Biochemist: How does a small helical protein cover a site where greasy side chains sit among charged groups that prefer water? The target is a polymerase nucleotidyl transferase domain-containing protein from Hyphomicrobiales.

Its sequence is: MRRLAEKQRAQVPVEIQPLIDAIKVRLNPESIWLFGSRARGDNRPDSDWDILVALPDDAKPELLDPLVAWTIKNEIGIPATILSTTSSDLAASWNSKNTIAYDVARGGRRLDV

The 63-residue minibinder starts as: MSKEELRKEIIRLIKKVKDPKSKQMARDMLSEQIKKSEKNPYMMDYHIRFLKSILKLAKEILQ

The two are predicted to dock like this:
Amino acid sequence: MRRLAEKQRAQVPVEIQPLIDAIKVRLNPESIWLFGSRARGDNRPDSDWDILVALPDDAKPELLDPLVAWTIKNEIGIPATILSTTSSDLAASWNSKNTIAYDVARGGRRLDV
Amino acid sequence: MSKEELRKEIIRLIKKVKDPKSKQMARDMLSEQIKKSEKNPYMMDYHIRFLKSILKLAKEILQ
Repeated sequence: MRRLAEKQRAQVPVEIQPLIDAIKVRLNPESIWLFGSRARGDNRPDSDWDILVALPDDAKPELLDPLVAWTIKNEIGIPATILSTTSSDLAASWNSKNTIAYDVARGGRRLDV
Repeated sequence: MSKEELRKEIIRLIKKVKDPKSKQMARDMLSEQIKKSEKNPYMMDYHIRFLKSILKLAKEILQ
């Protein structure tokens, strides 16, 4: 059974570096994951960047509100879908079909941040 | 509430919003959620959470 820690880290794509920097400052995550078509490499040029952000388990619950992440990407101006969860929830769902964590586990890339 | 029920309630509240910028922001959020749901239907928990956040925002605007 594969674990979160076994995923190889990837360099942050240059075009989303400003977004990743903002996520780090505003959310203080433990890990950031690229998934979806951009991670698989079968994206269109205008495809959204699908990003999952795992926060520390003791993060303020307000930081998990999807509106917070939505505001960050809109302020930066990069077309992205940012999903926030906790590290424990990500690990718990890693092998559960029909979850975002499952998609991240199969085709996602942990970003080197 | 189902995704459809949440969307209907959000639309109902958006119609009541007077400030044009706030109204358009809520519409943009809802439109984005709809597009993402069509693209990634297996992300059900995320879509419900996003819709609940939009609903909460719409209620706050109307207070």

Structural biologist: The structures here, and every verdict on binding, are computed rather than measured. Each trial makes a mutation in the reference, meaning the best binder so far, and is compared with it.

Biochemist: Would S53Y hurt how this binder sticks to the target?

Structural biologist: Yes, it's predicted to hurt badly. Ser53, on the binder's third helix, hydrogen-bonds to the target's Asp65 and rests against its Leu67. Tyrosine may be too large for that space, but the variant has no reliable placement on the target, so its contacts are unknown.

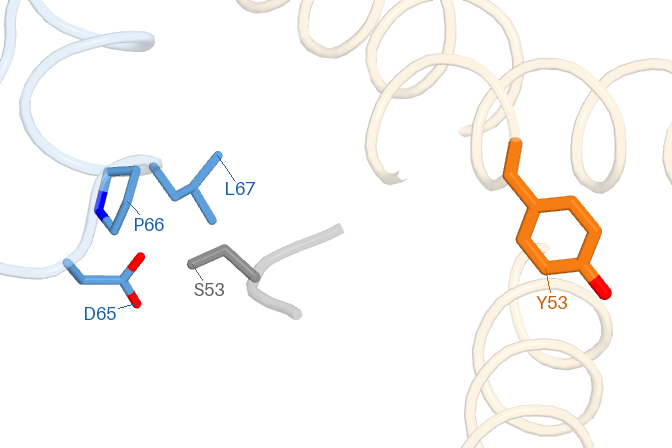
S53Y, overlaid on the reference pose, with the old side chain gray, the new one orange, and target Asp65, Pro66 and Leu67 blue. The close-ups each come from a single predicted structure, whose polar contacts are dashed; the description keeps to bonds found in a majority of the models.

Biochemist: How does S53L look for binding?

Structural biologist: Very poor; predicted binding deteriorates sharply. Again the binder's position is uncertain. Leucine adds bulk and cannot make serine's hydrogen bond, and either could matter.

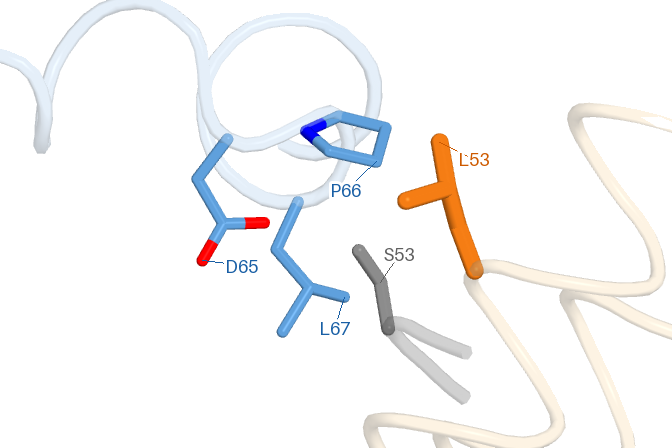
S53L beside target Asp65, Pro66 and Leu67.

Biochemist: Does M29Q favour binding or disfavour it?

Structural biologist: Strongly disfavours it, in the prediction. Met29, on the binder's second helix, lies against target Leu67 and Trp70. Glutamine has similar reach, but its polar amide probably suits that oily patch poorly. There is no trustworthy model of the variant complex to check this against.

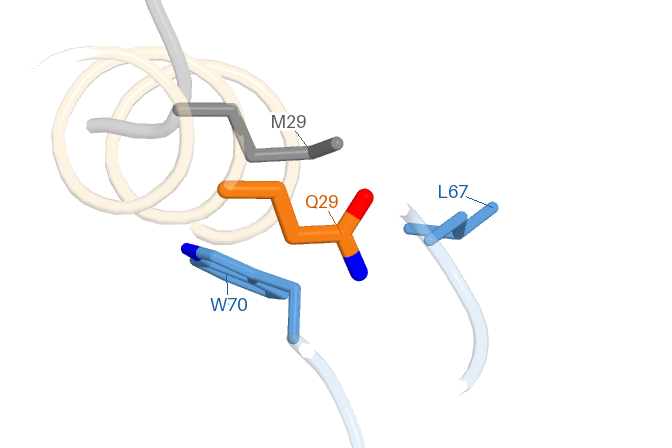
M29Q, overlaid on the reference pose, with target Leu67 and Trp70.

Biochemist: Would N40F hurt binding?

Structural biologist: No, it's expected to help, actually. Asn40, in the loop between those binder helices, makes no consistent contact. Phenylalanine reaches target Phe35, Thr81, Leu83 and Ile100, and likely helps by burying this largely nonpolar surface.

Nearby, binder Lys35 takes over from Lys36 in pairing with target Asp48. That Lys36 moves its hydrogen bond from target Thr81 to the Ile82 backbone and meets Leu83, while binder Glu32 loses its hydrogen bond to target Trp70. N40F joins the reference.

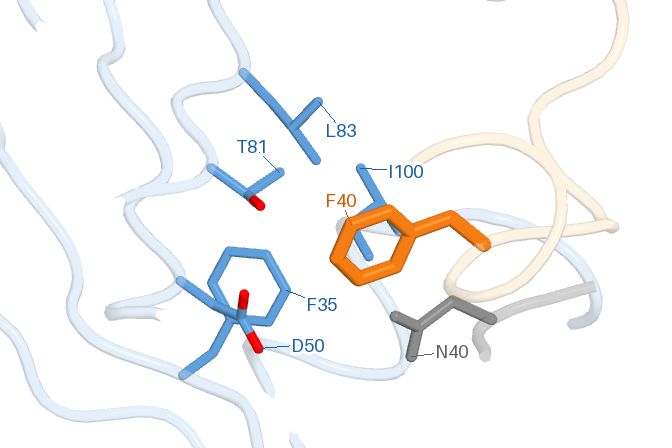
N40F among target Phe35, Asp50, Thr81, Leu83 and Ile100.

Biochemist: How does Y46I look?

Structural biologist: Poor; modelled binding weakens. The ring of Tyr46, on the binder's third helix, spans target Pro66 and Leu83. Isoleucine only grazes the proline, so it seems too short to cover that surface.

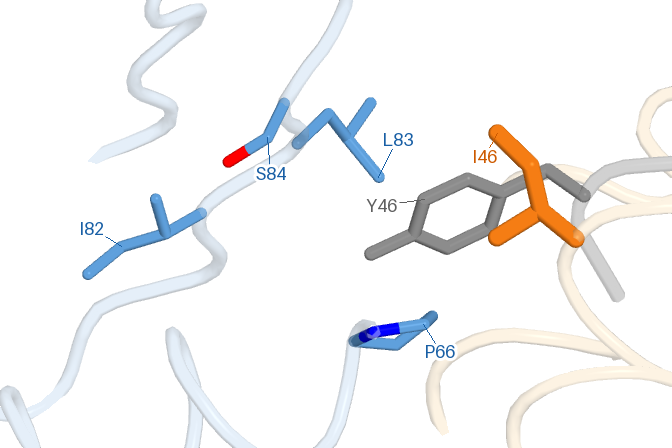
Y46I with target Pro66, Ile82, Leu83 and Ser84.

Biochemist: Does E32L favour binding or disfavour it?

Structural biologist: It's predicted to disfavour it heavily. Glu32, on the binder's second helix, leans on target Trp70 and forms a salt bridge with target Lys73. Leucine keeps the tryptophan contact but has no charge to offer the lysine, which is the likely cost. Binder Lys36 also parts from target Leu83.

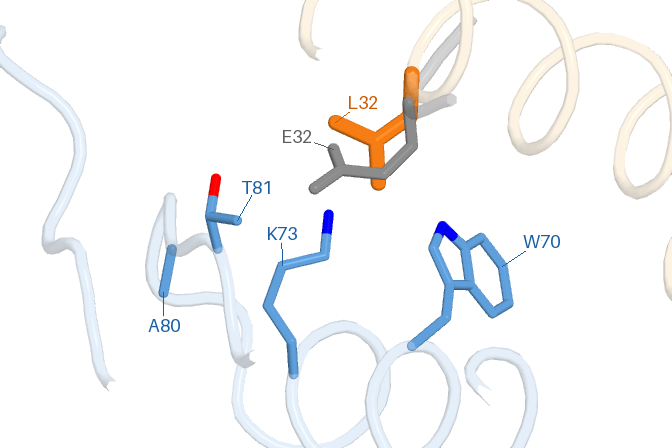
E32L near target Trp70, Lys73, Ala80 and Thr81.

Biochemist: Would Y46F hurt the binder's hold?

Structural biologist: Yes, it's predicted to hurt. Phenylalanine still covers target Pro66 and Leu83, and the tyrosine has no hydrogen bond to the target in this reference, so the local contacts don't explain it. Binder Lys36 loses its hold on target Ile82 and Leu83, which may indicate an indirect effect.

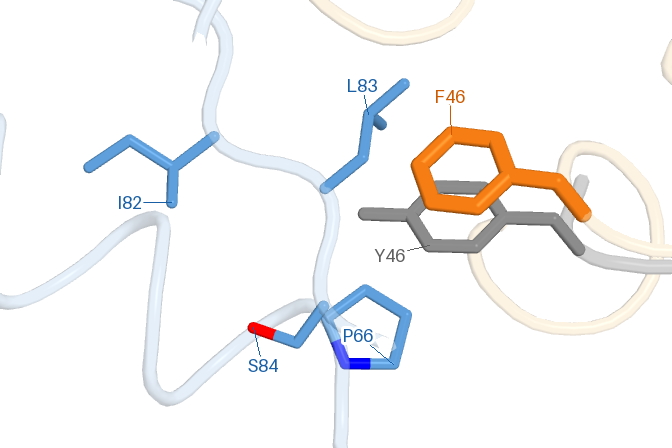
Y46F with target Pro66, Ile82, Leu83 and Ser84.

Biochemist: How does Y42H look for binding?

Structural biologist: Unremarkable, with predicted binding about unchanged. Tyr42, in the binder's loop, touches target Asn98, which histidine hardly reaches. Other contacts come and go across the interface, so either this one matters little or the changes offset each other. The reference keeps tyrosine.

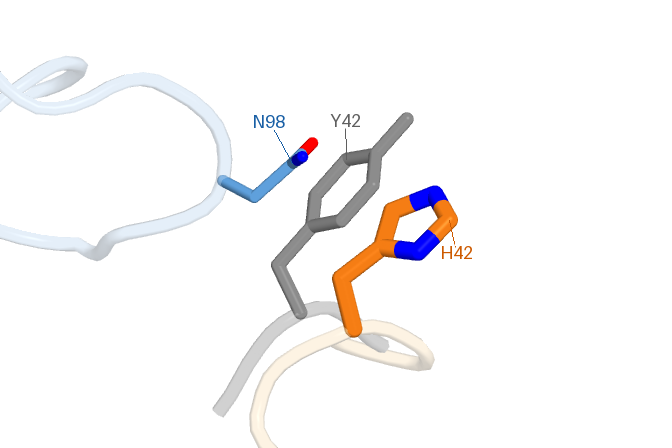
Y42H beside target Asn98.

Biochemist: Does E32K favour binding or disfavour it?

Structural biologist: Disfavours it greatly, as modelled. The new lysine stays against target Trp70 and gains a salt bridge to its Asp48, plus hydrogen bonds to its Thr81 and Ala80 backbone. But it puts positive charge beside target Lys73, and binder Lys35 loses its own bridge to that aspartate. Turning attraction into repulsion apparently outweighs the added contacts.

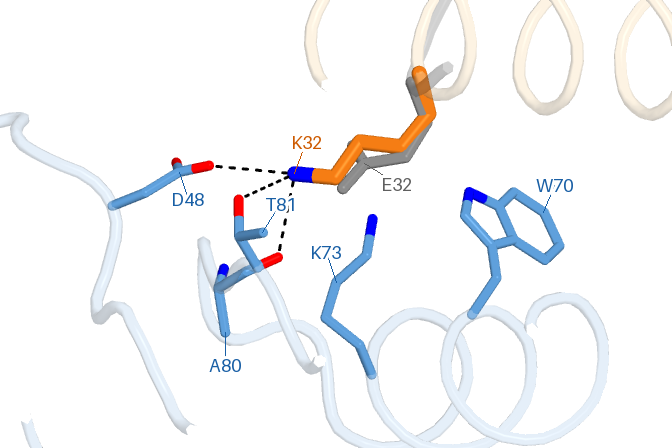
E32K among target Asp48, Trp70, Lys73, Ala80 and Thr81.

Biochemist: Would E32D hurt how it sticks?

Structural biologist: No, it's predicted to help a great deal. Aspartate keeps glutamate's partners, target Trp70 and Lys73, and binder Phe50 gains contact with that tryptophan. An acid shorter by one methylene may hold the charge pair with less flexibility, though such similar contacts don't fully explain so large a gain. E32D is carried forward with N40F.

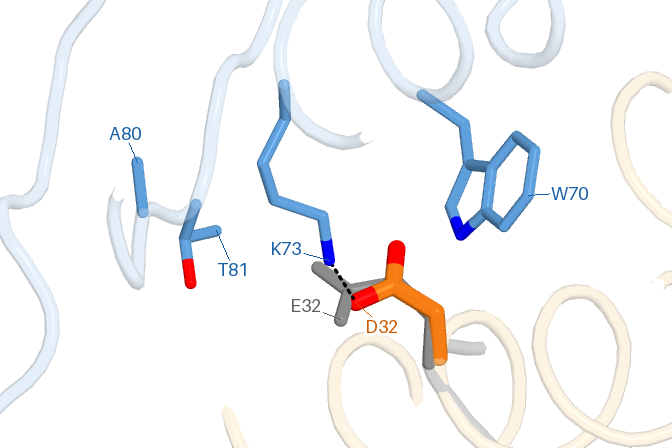
E32D near target Trp70, Lys73, Ala80 and Thr81.

Biochemist: How does M43Y look?

Structural biologist: Poor; computed binding deteriorates. Met43, in the binder's loop, nestles against target Leu83 and Ile100. Tyrosine keeps both, reaches target Thr99 and hydrogen-bonds to target Asp103. Some contacts appear elsewhere too, but binder Lys36 and Phe40 both leave target Leu83, and the lysine loses its backbone hydrogen bond. The ring may be displacing its neighbours.

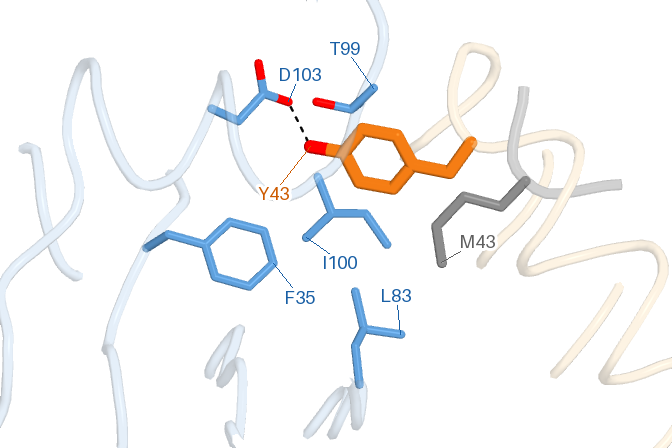
M43Y among target Phe35, Leu83, Thr99, Ile100 and Asp103.

Biochemist: Does K36M favour binding or disfavour it?

Structural biologist: Favours it, by prediction. Lys36, on the binder's second helix, lies along target Thr81 and Leu83 and hydrogen-bonds to the backbone between them. Methionine gives up that bond but keeps the packing, plausibly sparing the cost of partly burying a charge.

Binder Asp28 now touches target Trp70, and binder Asp32 hydrogen-bonds to it. Binder Tyr46 bonds to the backbone of target Ser84, while binder Phe40 leaves target Thr81. K36M enters the reference.

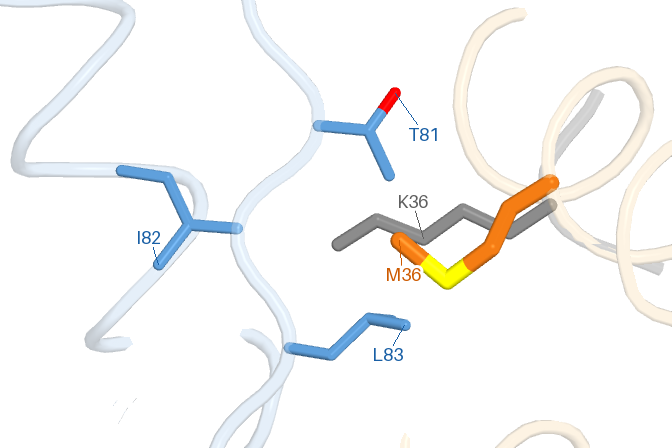
K36M against target Thr81, Ile82 and Leu83.

Biochemist: Would M29L hurt binding?

Structural biologist: No, likely no real effect on predicted binding. Leucine covers target Leu67 and Trp70 as methionine does, although binder Asp28 and Tyr46 lose some packing. Set beside M29Q, this suggests that being hydrophobic matters more here than exact shape. Methionine stays.

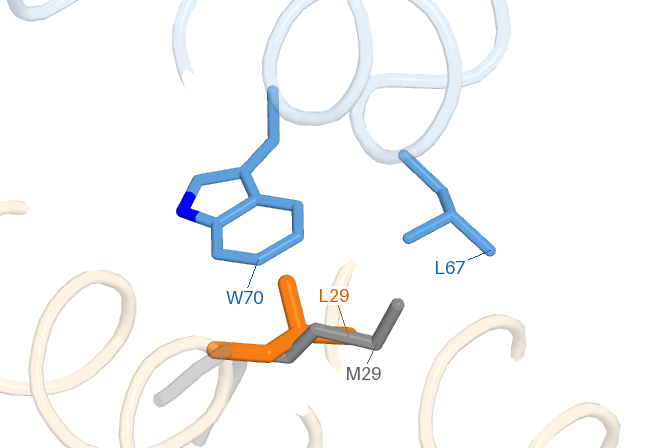
M29L against target Leu67 and Trp70.

Biochemist: How does F50I look for binding?

Structural biologist: Very poor; modelled binding falls steeply. Phe50, on the binder's third helix, spreads across target Pro66, Leu67 and Trp70, whereas isoleucine reaches only the proline. Binder Phe40 also slips off target Leu83, and binder Tyr46 packs less against target Ser84. This spot seems to need the breadth of a ring.

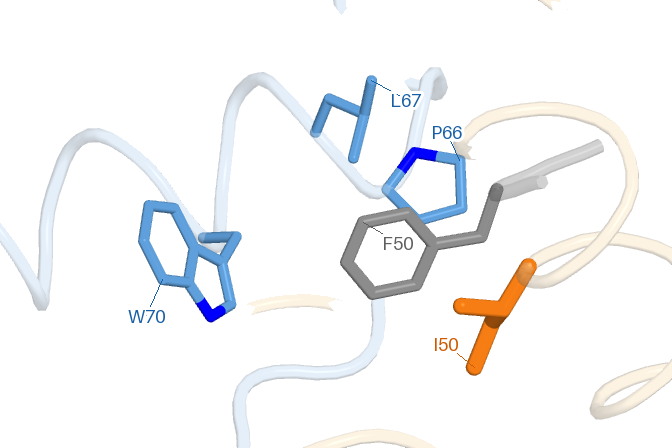
F50I with target Pro66, Leu67 and Trp70.

Biochemist: Does S53D favour binding or disfavour it?

Structural biologist: It's expected to disfavour it. Aspartate hydrogen-bonds to the backbone of target Leu67, but sets a negative charge beside target Asp65, serine's former partner. Binder Arg49 bridges to that target acid and lets go of target Leu64, while binder Tyr46 loses target Ser84. Repulsion and those losses probably outweigh the new bonds.

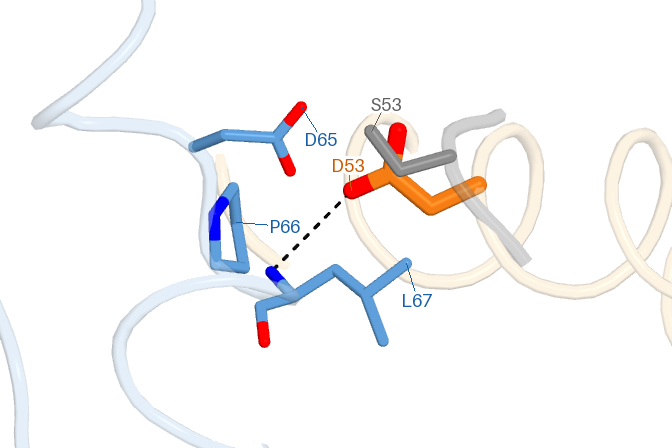
S53D beside target Asp65, Pro66 and Leu67.

Biochemist: Would S53H hurt the binder's hold?

Structural biologist: Yes, it's predicted to hurt severely. Histidine presses against target Asp65, Pro66 and Leu67 without serine's hydrogen bond, and binder Tyr46 again detaches from target Ser84. Tyrosine, leucine, aspartate and histidine are all larger than serine, which suggests a tight spot suited to a small hydrogen-bond donor.

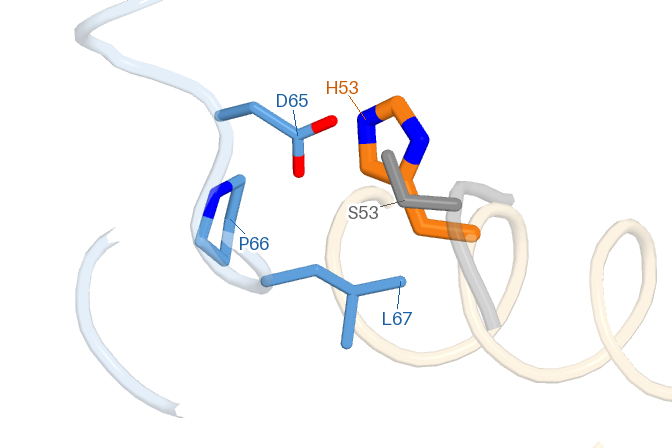
S53H beside target Asp65, Pro66 and Leu67.

Biochemist: How does I54F look?

Structural biologist: Unremarkable, with computed binding much the same. Ile54, on the binder's third helix, only brushes target Leu67, as does phenylalanine. Binder Asp28 loses touch with target Trp70 at no evident cost. The position seems peripheral, and isoleucine is retained.

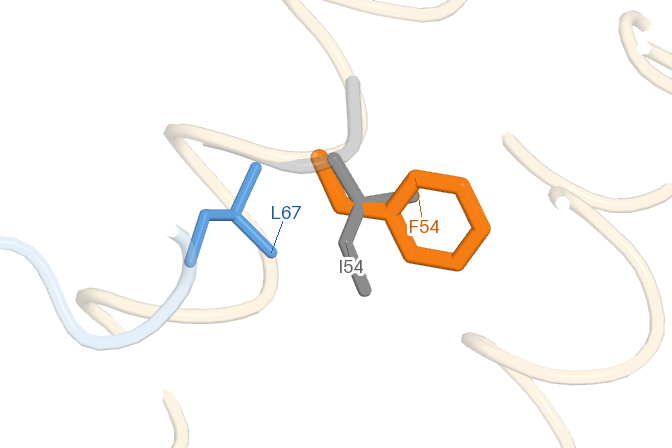
I54F near target Leu67.

Biochemist: Does R49K favour binding or disfavour it?

Structural biologist: Neither, it seems from the prediction. Arg49, on the binder's third helix, sits against target Pro66 and hydrogen-bonds to the backbone of target Leu64. Lysine keeps the charge and the proline contact but drops the bond, which therefore appears to add little. Arginine stays.

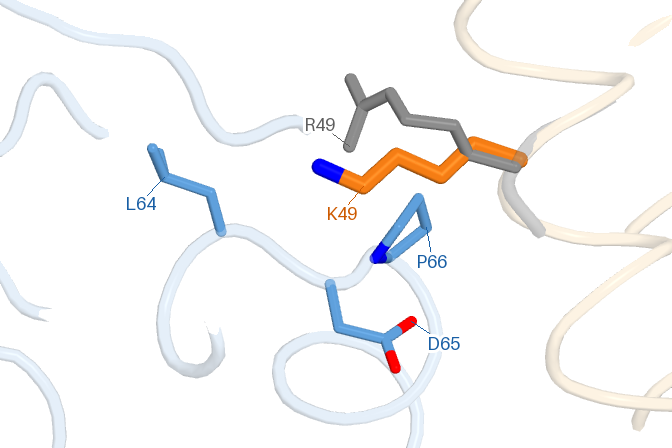
R49K with target Leu64, Asp65 and Pro66.

Biochemist: Which design comes out best overall?

Structural biologist: The one carrying E32D/K36M/N40F. It is predicted to bind far better than the start, and its interface is modelled with confidence.

Its sequence is: MSKEELRKEIIRLIKKVKDPKSKQMARDMLSDQIKMSEKFPYMMDYHIRFLKSILKLAKEILQ

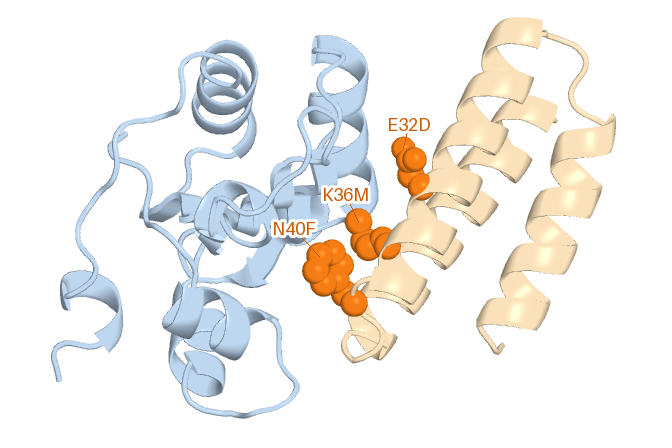
The whole complex, with the target pale blue, the binder pale orange and the E32D/K36M/N40F side chains as orange spheres.

Biochemist: So what does this target want from a binder?

Structural biologist: The predictions favour hydrophobic cover over two patches. Target Pro66, Leu67 and Trp70 suit a broad ring at binder position 50, with methionine or leucine at 29. The patch around target Leu83 and Ile100 suits phenylalanine at binder position 40 and methionines at 36 and 43. Binder Tyr46 links the patches and does better than phenylalanine or isoleucine.

For polar partners, they favour an acid at binder position 32, preferably aspartate, facing target Lys73, and serine at binder position 53, facing target Asp65. Binder positions 42, 49 and 54 each tolerate the one substitution tried.

What they disfavour in the binder is a polar amide at 29, a bulky ring at 43, losing the ring at 50, enlarging 53, or removing the negative charge at 32. Avoid placing like charges beside target Lys73 or Asp65, even when the new side chain offers extra hydrogen bonds.